Scientist: A helix tryptophan, flanked by other aromatic rings, marks this site on a DUF3841 domain-containing protein from Lachnospiraceae.

The target sequence is: MKVWTLITRETLRLLQEGIPYYGDKKICPVVDFPYTPGGYSLLVNKMMQTIGFPPDPSAAPIWGYYLYGGENNIPENLDFDNFPEEASVCLTLEVPDRKLLLSDSLMWDSISLGEYIPHGDTPEELDSDYEAYRNADAAKQAFMRVLSWHQVFNIIHSDYVYVHFWEIRKEMIREVLFL

The starting binder, a nanobody, is: QVQLVESGGGLVQPGGSLRLSCAASGSIFSIKIMGWYRQAPGKQRELVAHIPGLGRTNYADSVKGRFTISRDNAKNTVYLQMNSLKPEDTAVYYCNEIRFYGPFGPLSGEGAYESWGQGTQVTVSS

A model of the two together, with the target as the first chain:
């Protein structure tokens, strides 16, 4: 599967020397944001269930794009504001499908805010489902939120699709674009 | 970088209405979390409302039922309709865009950034 992600120039240098990249543990969910989302555990658990255990004890989830605006290509006007400034190298990768987990990029925003993701295929169904959530008590709402977040792995209607994987090896690199 | 321009503030009587607008440029608006915050003199900036890319809204308890946030993705614009205004709604209102880095937003110290407009004054006075 063709996917793309941003990395640092240092990471590229290490990859070219044959050192695999296993993500950056300092991106772990020790952050100053006032609401720590459950998104890290949700993703790691789903990755282990679908694509297997991390290949190295140091590994953290790596993320990138499969689809951006419905297209499997790097966008022409490269809107990378979702990546840190230090991530100045865009890699196009060929990764075996069995090593990739896909997710809806827009639903992650709701998870990061600790918000409910309504269920439904139509505006009317979404509104009805949200009303049921809004009318539930606080304890039920908390449970409903966590369950609703599993929808993030349903990409059937998604034009913005993330990929999640454990490692980058230099043999996966197909294109290097310096930003 | 996204640029945010607010408009529609002003002086209104208690019980009156205003509609704030925030025009965004320079990014893919339909996938961004947009919001309104306000800051009264001597107080911290507080959330008023936000709207994720999927169009679901969230409101502060103090404005529920009186304020409505909406977005027009074709115009890259977010709105705040403010009804039944009270003197305690007097503040500078700021539009913002919230950006999370990947699926883990606040996972790094740089994992969440906010872009802010210049603000628009809303004054509710008799």
């Amino acid at each position: 599967m063709k996917v793309w992600t941003l990395i640092t120039r240092e990471t590229l240098r290490l990859l070219q020397e044959g050192i695999p990249y296993y993500g950056d543990k300092k991106i772990c969910p020790v952050v100053d944001f006032p609401y720590t989302p459950g998104g890290y555990s949700l993703l790691v658990n789903k990755m282990m269930q679908t694509i297997g255990f991390p290949p190295d004890p140091s590994a953290a989830p790596i993320w990138g794009y499969y689809l951006y605006g419905g297209e499997n290509n790097i966008p022409e006007n490269l809107d990378f504001d979702n990546f840190p400034e230090e991530a100045s190298v865009c890699l196009t990768l060929e990764v075996p499908d069995r090593k990739l987990l896909l997710s809806d990029s827009l639903m992650w925003d709701s998870i990061s805010l600790g918000e409910y993701i309504p269920h439904g295929d139509t505006p009317e169904e979404l509104d009805s489902d949200y009303e049921a959530y809004r009318n539930a008590d606080a304890a039920k709402q908390a449970f409903m939120r966590v369950l609703s977040w599993h929808q993030v792995f349903n990409i059937i209607h998604s034009d913005y699709v993330y990929v999640h994987f454990w490692e980058i090896r230099k043999e996966m690199i197909r294109e290097v674009l310096f930003l | 970088q996204v640029q945010l321009v607010e408009s529609g503030g002003g002086l209104v009587q208690p019980g009156g209405s205003l509609r704030l607008s925030c025009a965004a440029s320079g990014s893919i608006f339909s996938i961004k979390i947009m919001g309104w915050y306000r800051q009264a003199p001597g107080k911290q900036r507080e959330l008023v409302a936000h709207i994720p890319g999927l169009g679901r809204t969230n409101y502060a308890d103090s404005v529920k039922g009186r304020f409505t946030i909406s977005r027009d993705n074709a115009k890259n614009t977010v709105y705040l309709q403010m009804n039944s205004l009270k003197p305690e709604d007097t503040a500078v209102y700021y539009c913002n865009e919230i950006r999370f880095y990947g699926p883990f937003g606040p996972l790094s110290g740089e994992g969440a950034y906010e872009s802010w407009g210049q603000g628009t004054q809303v004054t509710v006075s008799s």

Numbering runs sequentially along each chain, without an antibody scheme. How are the swaps judged?

Colleague: Every structure and every effect on binding is computed from a predicted interface, not measured. Each step alters the best binder so far, the incumbent, and is compared with it.

Scientist: What comes of arginine 56 to glutamate with arginine 99 to tyrosine?

Colleague: The pair is predicted to be tolerated, ranking about level, so the starting design stays. In CDR2, Arg56 gives up its salt bridge to target Asp127 and its packing against Pro118 and Tyr130. In CDR3, position 99 trades a bridge to target Asp81 for contact with Phe83. The binder shifts, and new CDR3 contacts may offset the losses.

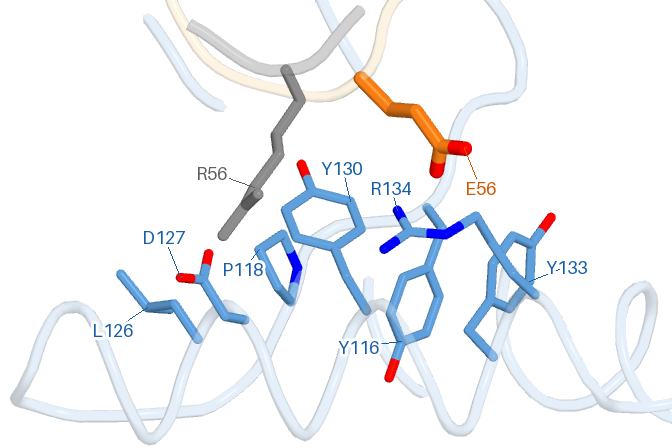
Arginine 56 to glutamate near target Pro118, Asp127 and Tyr130, with the old side chain gray, the new one orange and target residues blue. In every panel, a dashed line is a polar contact in that particular model; the discussion ignores those that don't recur across predictions.

Scientist: And phenylalanine 100 to tyrosine?

Colleague: Predicted affinity decreases. This CDR3 ring rests against target Asp109, Ser112 and Leu113, perhaps leaving no room for a hydroxyl. The variant cannot be placed reliably, so that remains a guess.

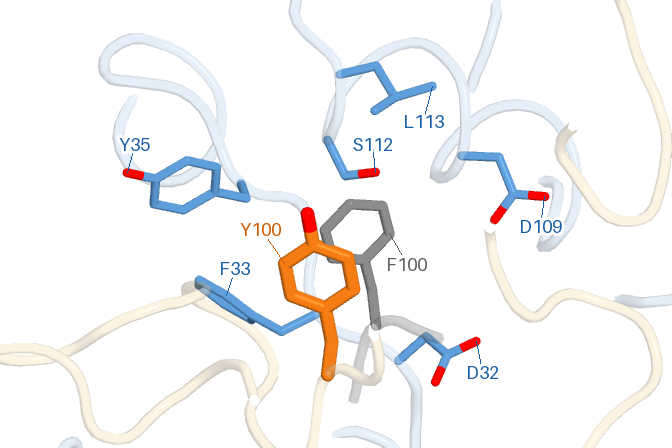
Phenylalanine 100 to tyrosine beside target Asp109, Ser112 and Leu113.

Scientist: What about arginine 99 to lysine with proline 106 to leucine?

Colleague: The rank is essentially unchanged, and the incumbent stays. In a shifted pose, Lys99 hydrogen-bonds to the backbone of target Asp81 in place of the salt bridge, while CDR3 position 106 moves from target Val31 to Phe33. These look like even exchanges.

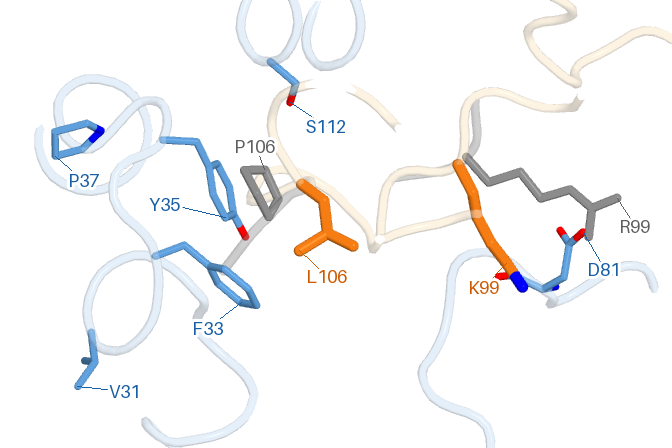
Arginine 99 to lysine and proline 106 to leucine, with target Val31, Phe33 and Asp81.

Scientist: How does tyrosine 113 to lysine fare?

Colleague: It ranks higher and becomes the incumbent. The CDR3 tyrosine has no lasting partner, whereas lysine grazes target Asp81, Phe83, Pro84 and Glu85. A positive charge plausibly suits that acidic edge, even though binder Arg99 loses its salt bridge and Phe100 its contact with target Asp109.

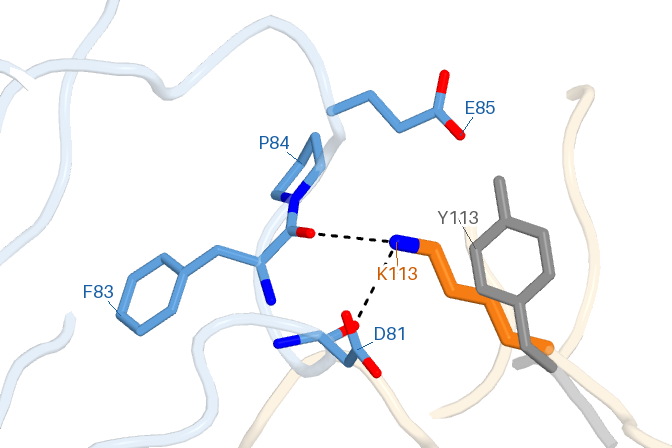
Tyrosine 113 to lysine near target Asp81, Phe83, Pro84 and Glu85.

Scientist: What about phenylalanine 100 to glutamine with tyrosine 101 to phenylalanine?

Colleague: Together they are predicted to be severely damaging. In the incumbent, Phe100 lies against target Tyr35, Ser112 and Leu113, and Tyr101 against target Asn82, Phe83 and Pro84. The variant has no dependable pose. Losing the ring at 100 may be responsible, but this step cannot separate the swaps.

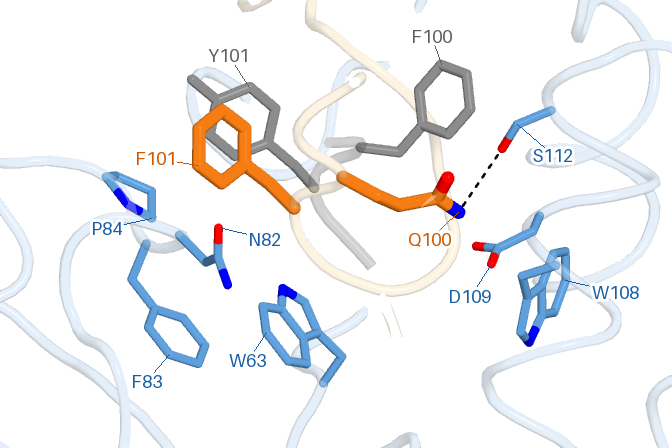
Phenylalanine 100 to glutamine and tyrosine 101 to phenylalanine, with target Asn82, Phe83 and Ser112.

Scientist: And arginine 56 to phenylalanine?

Colleague: Predicted affinity increases, and the swap is kept. The bridge to target Asp127 goes, but the ring retains Pro118 and Tyr130 and adds Leu126, while binder Leu54 reaches target Met107. This largely nonpolar patch seems to reward packing more than charge pairing.

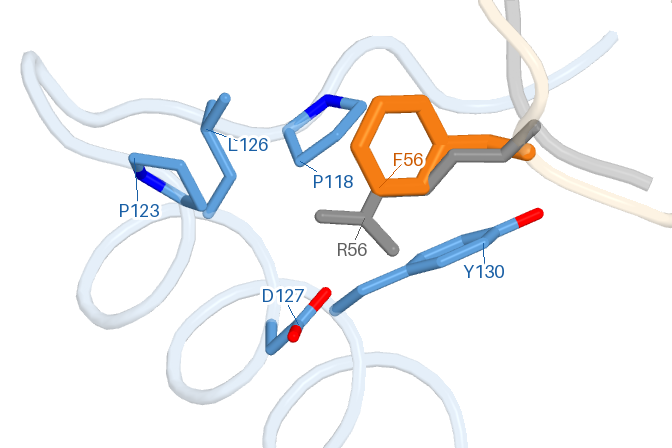
Arginine 56 to phenylalanine among target Pro118, Leu126 and Tyr130.

Scientist: What does tyrosine 59 to arginine do?

Colleague: It ranks lower. Neither side chain at this CDR2 position holds a target contact, so the effect appears indirect. The binder shifts, and its Asp61 gains a bridge to target Arg134, but its Asn58 loses a hydrogen bond to target Glu115 and its Arg99 leaves Asp81.

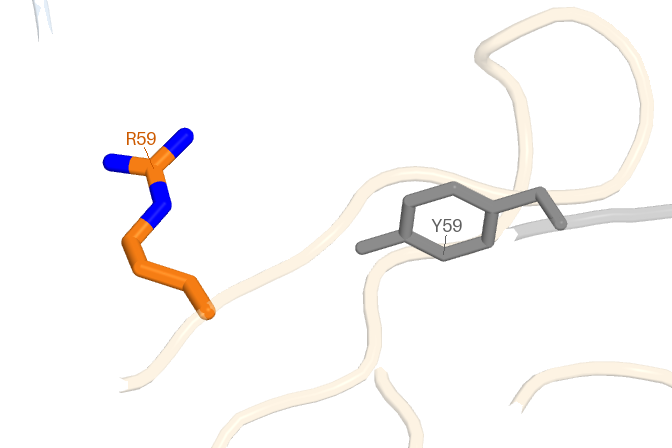
Tyrosine 59 to arginine, with the old binder overlaid on the new pose and no target residue near enough to draw.

Scientist: And proline 103 to leucine?

Colleague: That is predicted to be damaging. The CDR3 proline nestles among target Leu43, Trp63, Tyr162, His164 and Trp108, the helix tryptophan. Leucine ends up against target Tyr65 and Tyr68 instead, and binder Phe104 leaves target Tyr40 for other partners. Proline's compact ring probably both fits the pocket and shapes the loop.

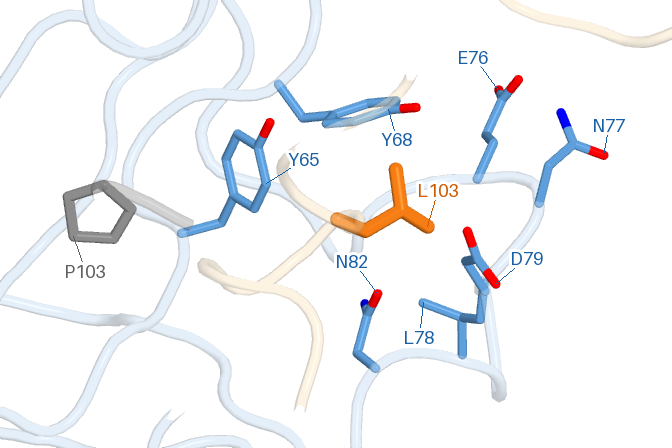
Proline 103 to leucine near target Tyr65 and Tyr68, with the old binder overlaid on the new pose.

Scientist: How about isoleucine 31 to methionine with glutamate 114 to leucine?

Colleague: Predicted affinity is lower. In CDR1, methionine keeps isoleucine's target partners, Leu106 and Tyr160, and CDR3 position 114 has no stable contact either way. The pose moves, but the contacts do not explain the decline.

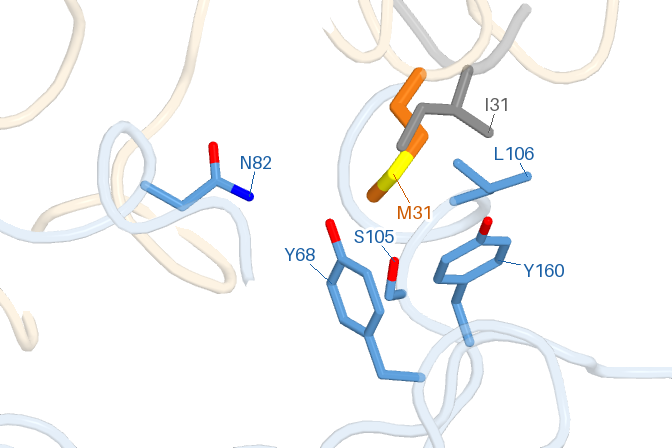
Isoleucine 31 to methionine beside target Leu106 and Tyr160.

Scientist: And proline 106 to glycine?

Colleague: It is predicted to be tolerated, without displacing the incumbent. Proline only brushes target Ile27 and Pro29, and glycine, in a shifted pose, only brushes Trp63. Binder Arg99 moves from target Asp81 to Asn82. There seems to be little packing to lose here.

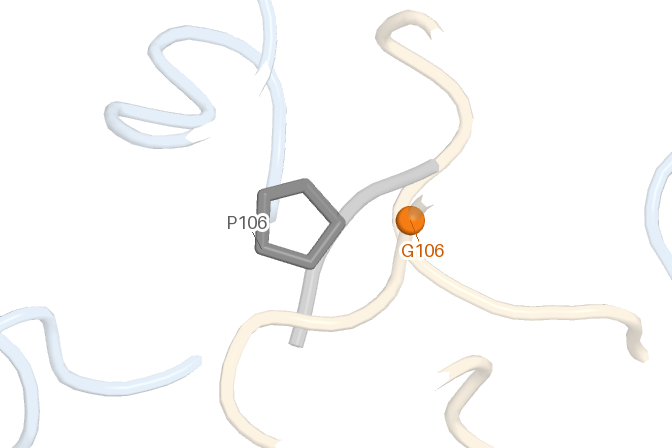
Proline 106 to glycine, with the old binder overlaid on the new pose and no target residue within drawing range.

Scientist: What happens with proline 103 to valine?

Colleague: The design ranks lower. Of proline's target partners, valine keeps only Tyr162, adding Tyr65 as the binder moves. Binder Phe104 again loses target Tyr40. Even a small hydrophobic side chain apparently cannot stand in for the ring.

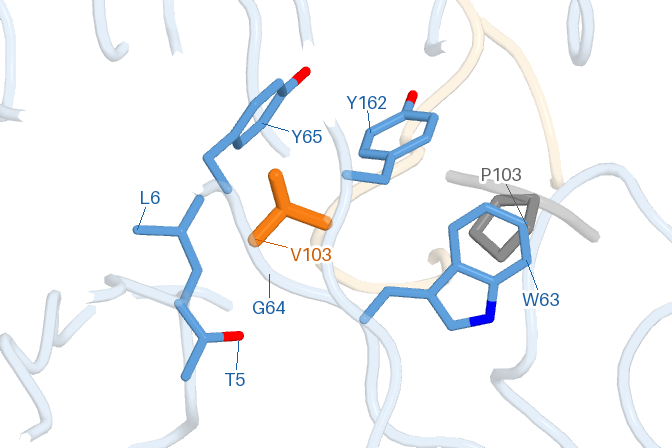
Proline 103 to valine near target Trp63, Tyr65 and Tyr162, with the old binder overlaid on the new pose.

Scientist: And proline 52 to threonine?

Colleague: This is predicted to be advantageous and is carried forward. A glancing contact with target Glu115 gives way to equally light ones with Ser110 and Leu113, and binder Phe56 exchanges target Leu126 for Ile117. CDR2 may settle better without proline's constraint, though such faint contacts explain little.

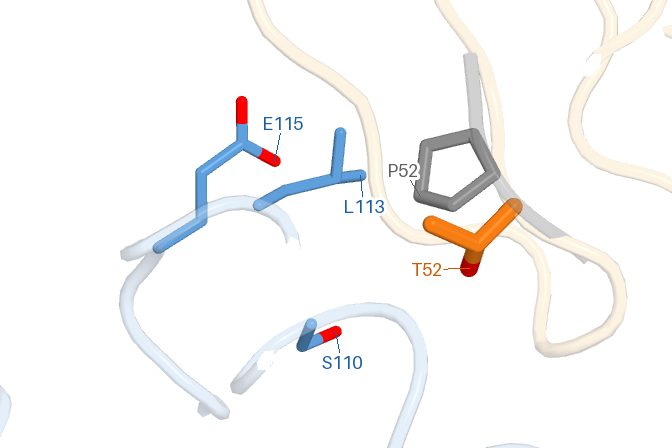
Proline 52 to threonine near target Ser110, Leu113 and Glu115.

Scientist: What about isoleucine 28 to leucine with isoleucine 33 to proline?

Colleague: Predicted affinity decreases. In CDR1, position 28 lets go of target Tyr68, and position 33 keeps target Asp109 but loses Leu113. The pose shifts, with CDR3 gaining contacts while binder Phe56 leaves target Ile117. Lost packing is a plausible cause, but neither swap can be singled out.

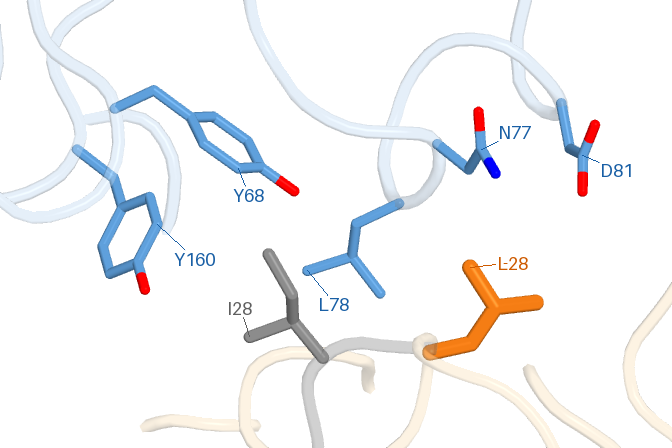
Isoleucine 28 to leucine near target Tyr68 and Tyr160.

Scientist: And isoleucine 28 to aspartate with serine 30 to glutamate?

Colleague: The pair ranks higher, and both enter the incumbent. Asp28 still lies against target Tyr68 and now hydrogen-bonds to it and Asn82. Glu30 packs against and hydrogen-bonds to target Tyr160, which serine hardly reaches. Binder Arg99 also gains bonds to target Tyr65 and the Asn82 backbone. Carboxylates likely suit these hydroxyl and amide donors, although the credit belongs to the pair.

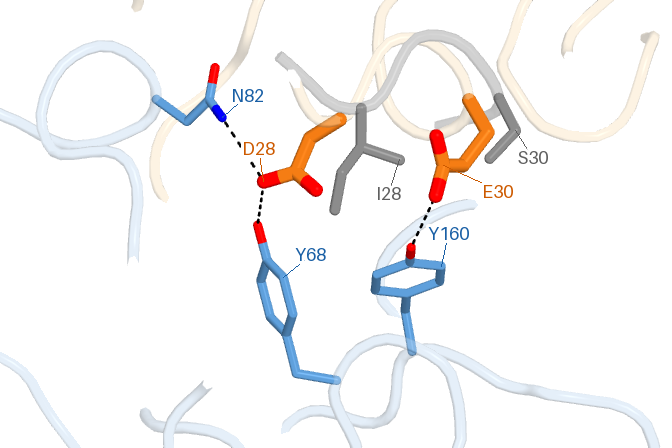
Isoleucine 28 to aspartate and serine 30 to glutamate, with target Tyr68, Asn82 and Tyr160.

Scientist: How does phenylalanine 100 to asparagine fare?

Colleague: Predicted affinity is far lower. Asparagine hydrogen-bonds to target Asp109 and Ser112, but the ring's packing against them and Leu113 disappears. The binder shifts, breaking bonds from its Ser27 and Asp28 to target Asp79 and Asn82, respectively. Polar bonds seem a poor substitute for this ring's fit.

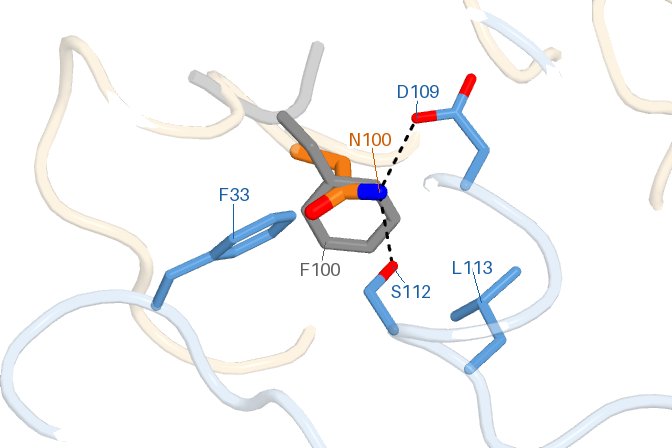
Phenylalanine 100 to asparagine beside target Asp109, Ser112 and Leu113.

Scientist: And isoleucine 33 to valine?

Colleague: Predicted affinity holds about steady, so the incumbent remains. Valine keeps both target partners, Asp109 and Leu113, suggesting that isoleucine's extra carbon is dispensable. New contacts elsewhere bring no clear gain.

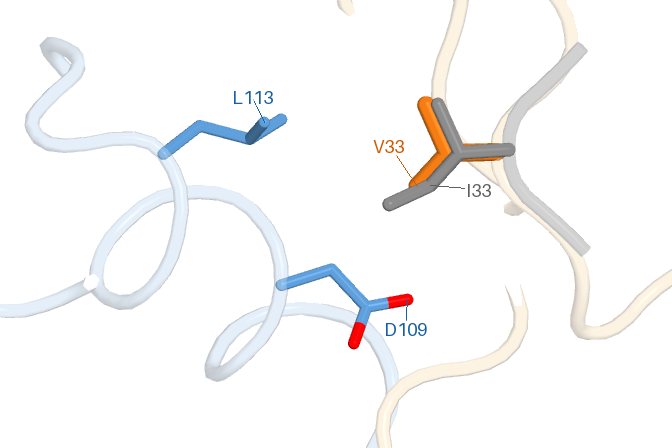
Isoleucine 33 to valine beside target Asp109 and Leu113.

Scientist: Which design is best overall?

Colleague: It combines tyrosine 113 to lysine, arginine 56 to phenylalanine, proline 52 to threonine, isoleucine 28 to aspartate and serine 30 to glutamate. It ranks far higher than the start, with a confidently predicted interface.

Its sequence is: QVQLVESGGGLVQPGGSLRLSCAASGSDFEIKIMGWYRQAPGKQRELVAHITGLGFTNYADSVKGRFTISRDNAKNTVYLQMNSLKPEDTAVYYCNEIRFYGPFGPLSGEGAKESWGQGTQVTVSS

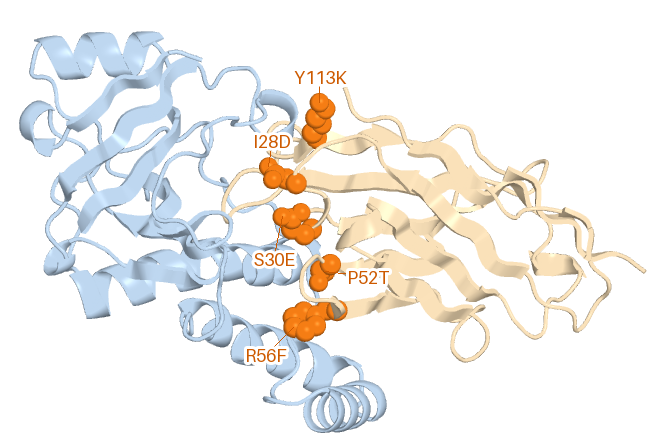
The whole final complex, with the target pale blue, the binder pale orange and side chains that differ from the start as orange spheres.

Scientist: So what does this target want from a binder?

Colleague: The predictions favor a CDR3 built on rings: Phe100 against target Leu113, Pro103 in the aromatic pocket around target Trp108, Tyr101 against target Phe83 and Pro84, and Phe104 against target Tyr40, Leu43 and Pro61.

Around that core, they favor phenylalanine at binder position 56 beside target Pro118, threonine at 52, lysine at 113 near the acidic edge, and an acidic pair at 28 and 30 facing target Tyr68 and Tyr160. Isoleucine or valine serves at binder position 33, while 99 and 106 accept some variety.

They disfavor making binder position 100 more polar, even by a hydroxyl, replacing Pro103 with leucine or valine, and placing arginine at 59, despite its lack of direct contact.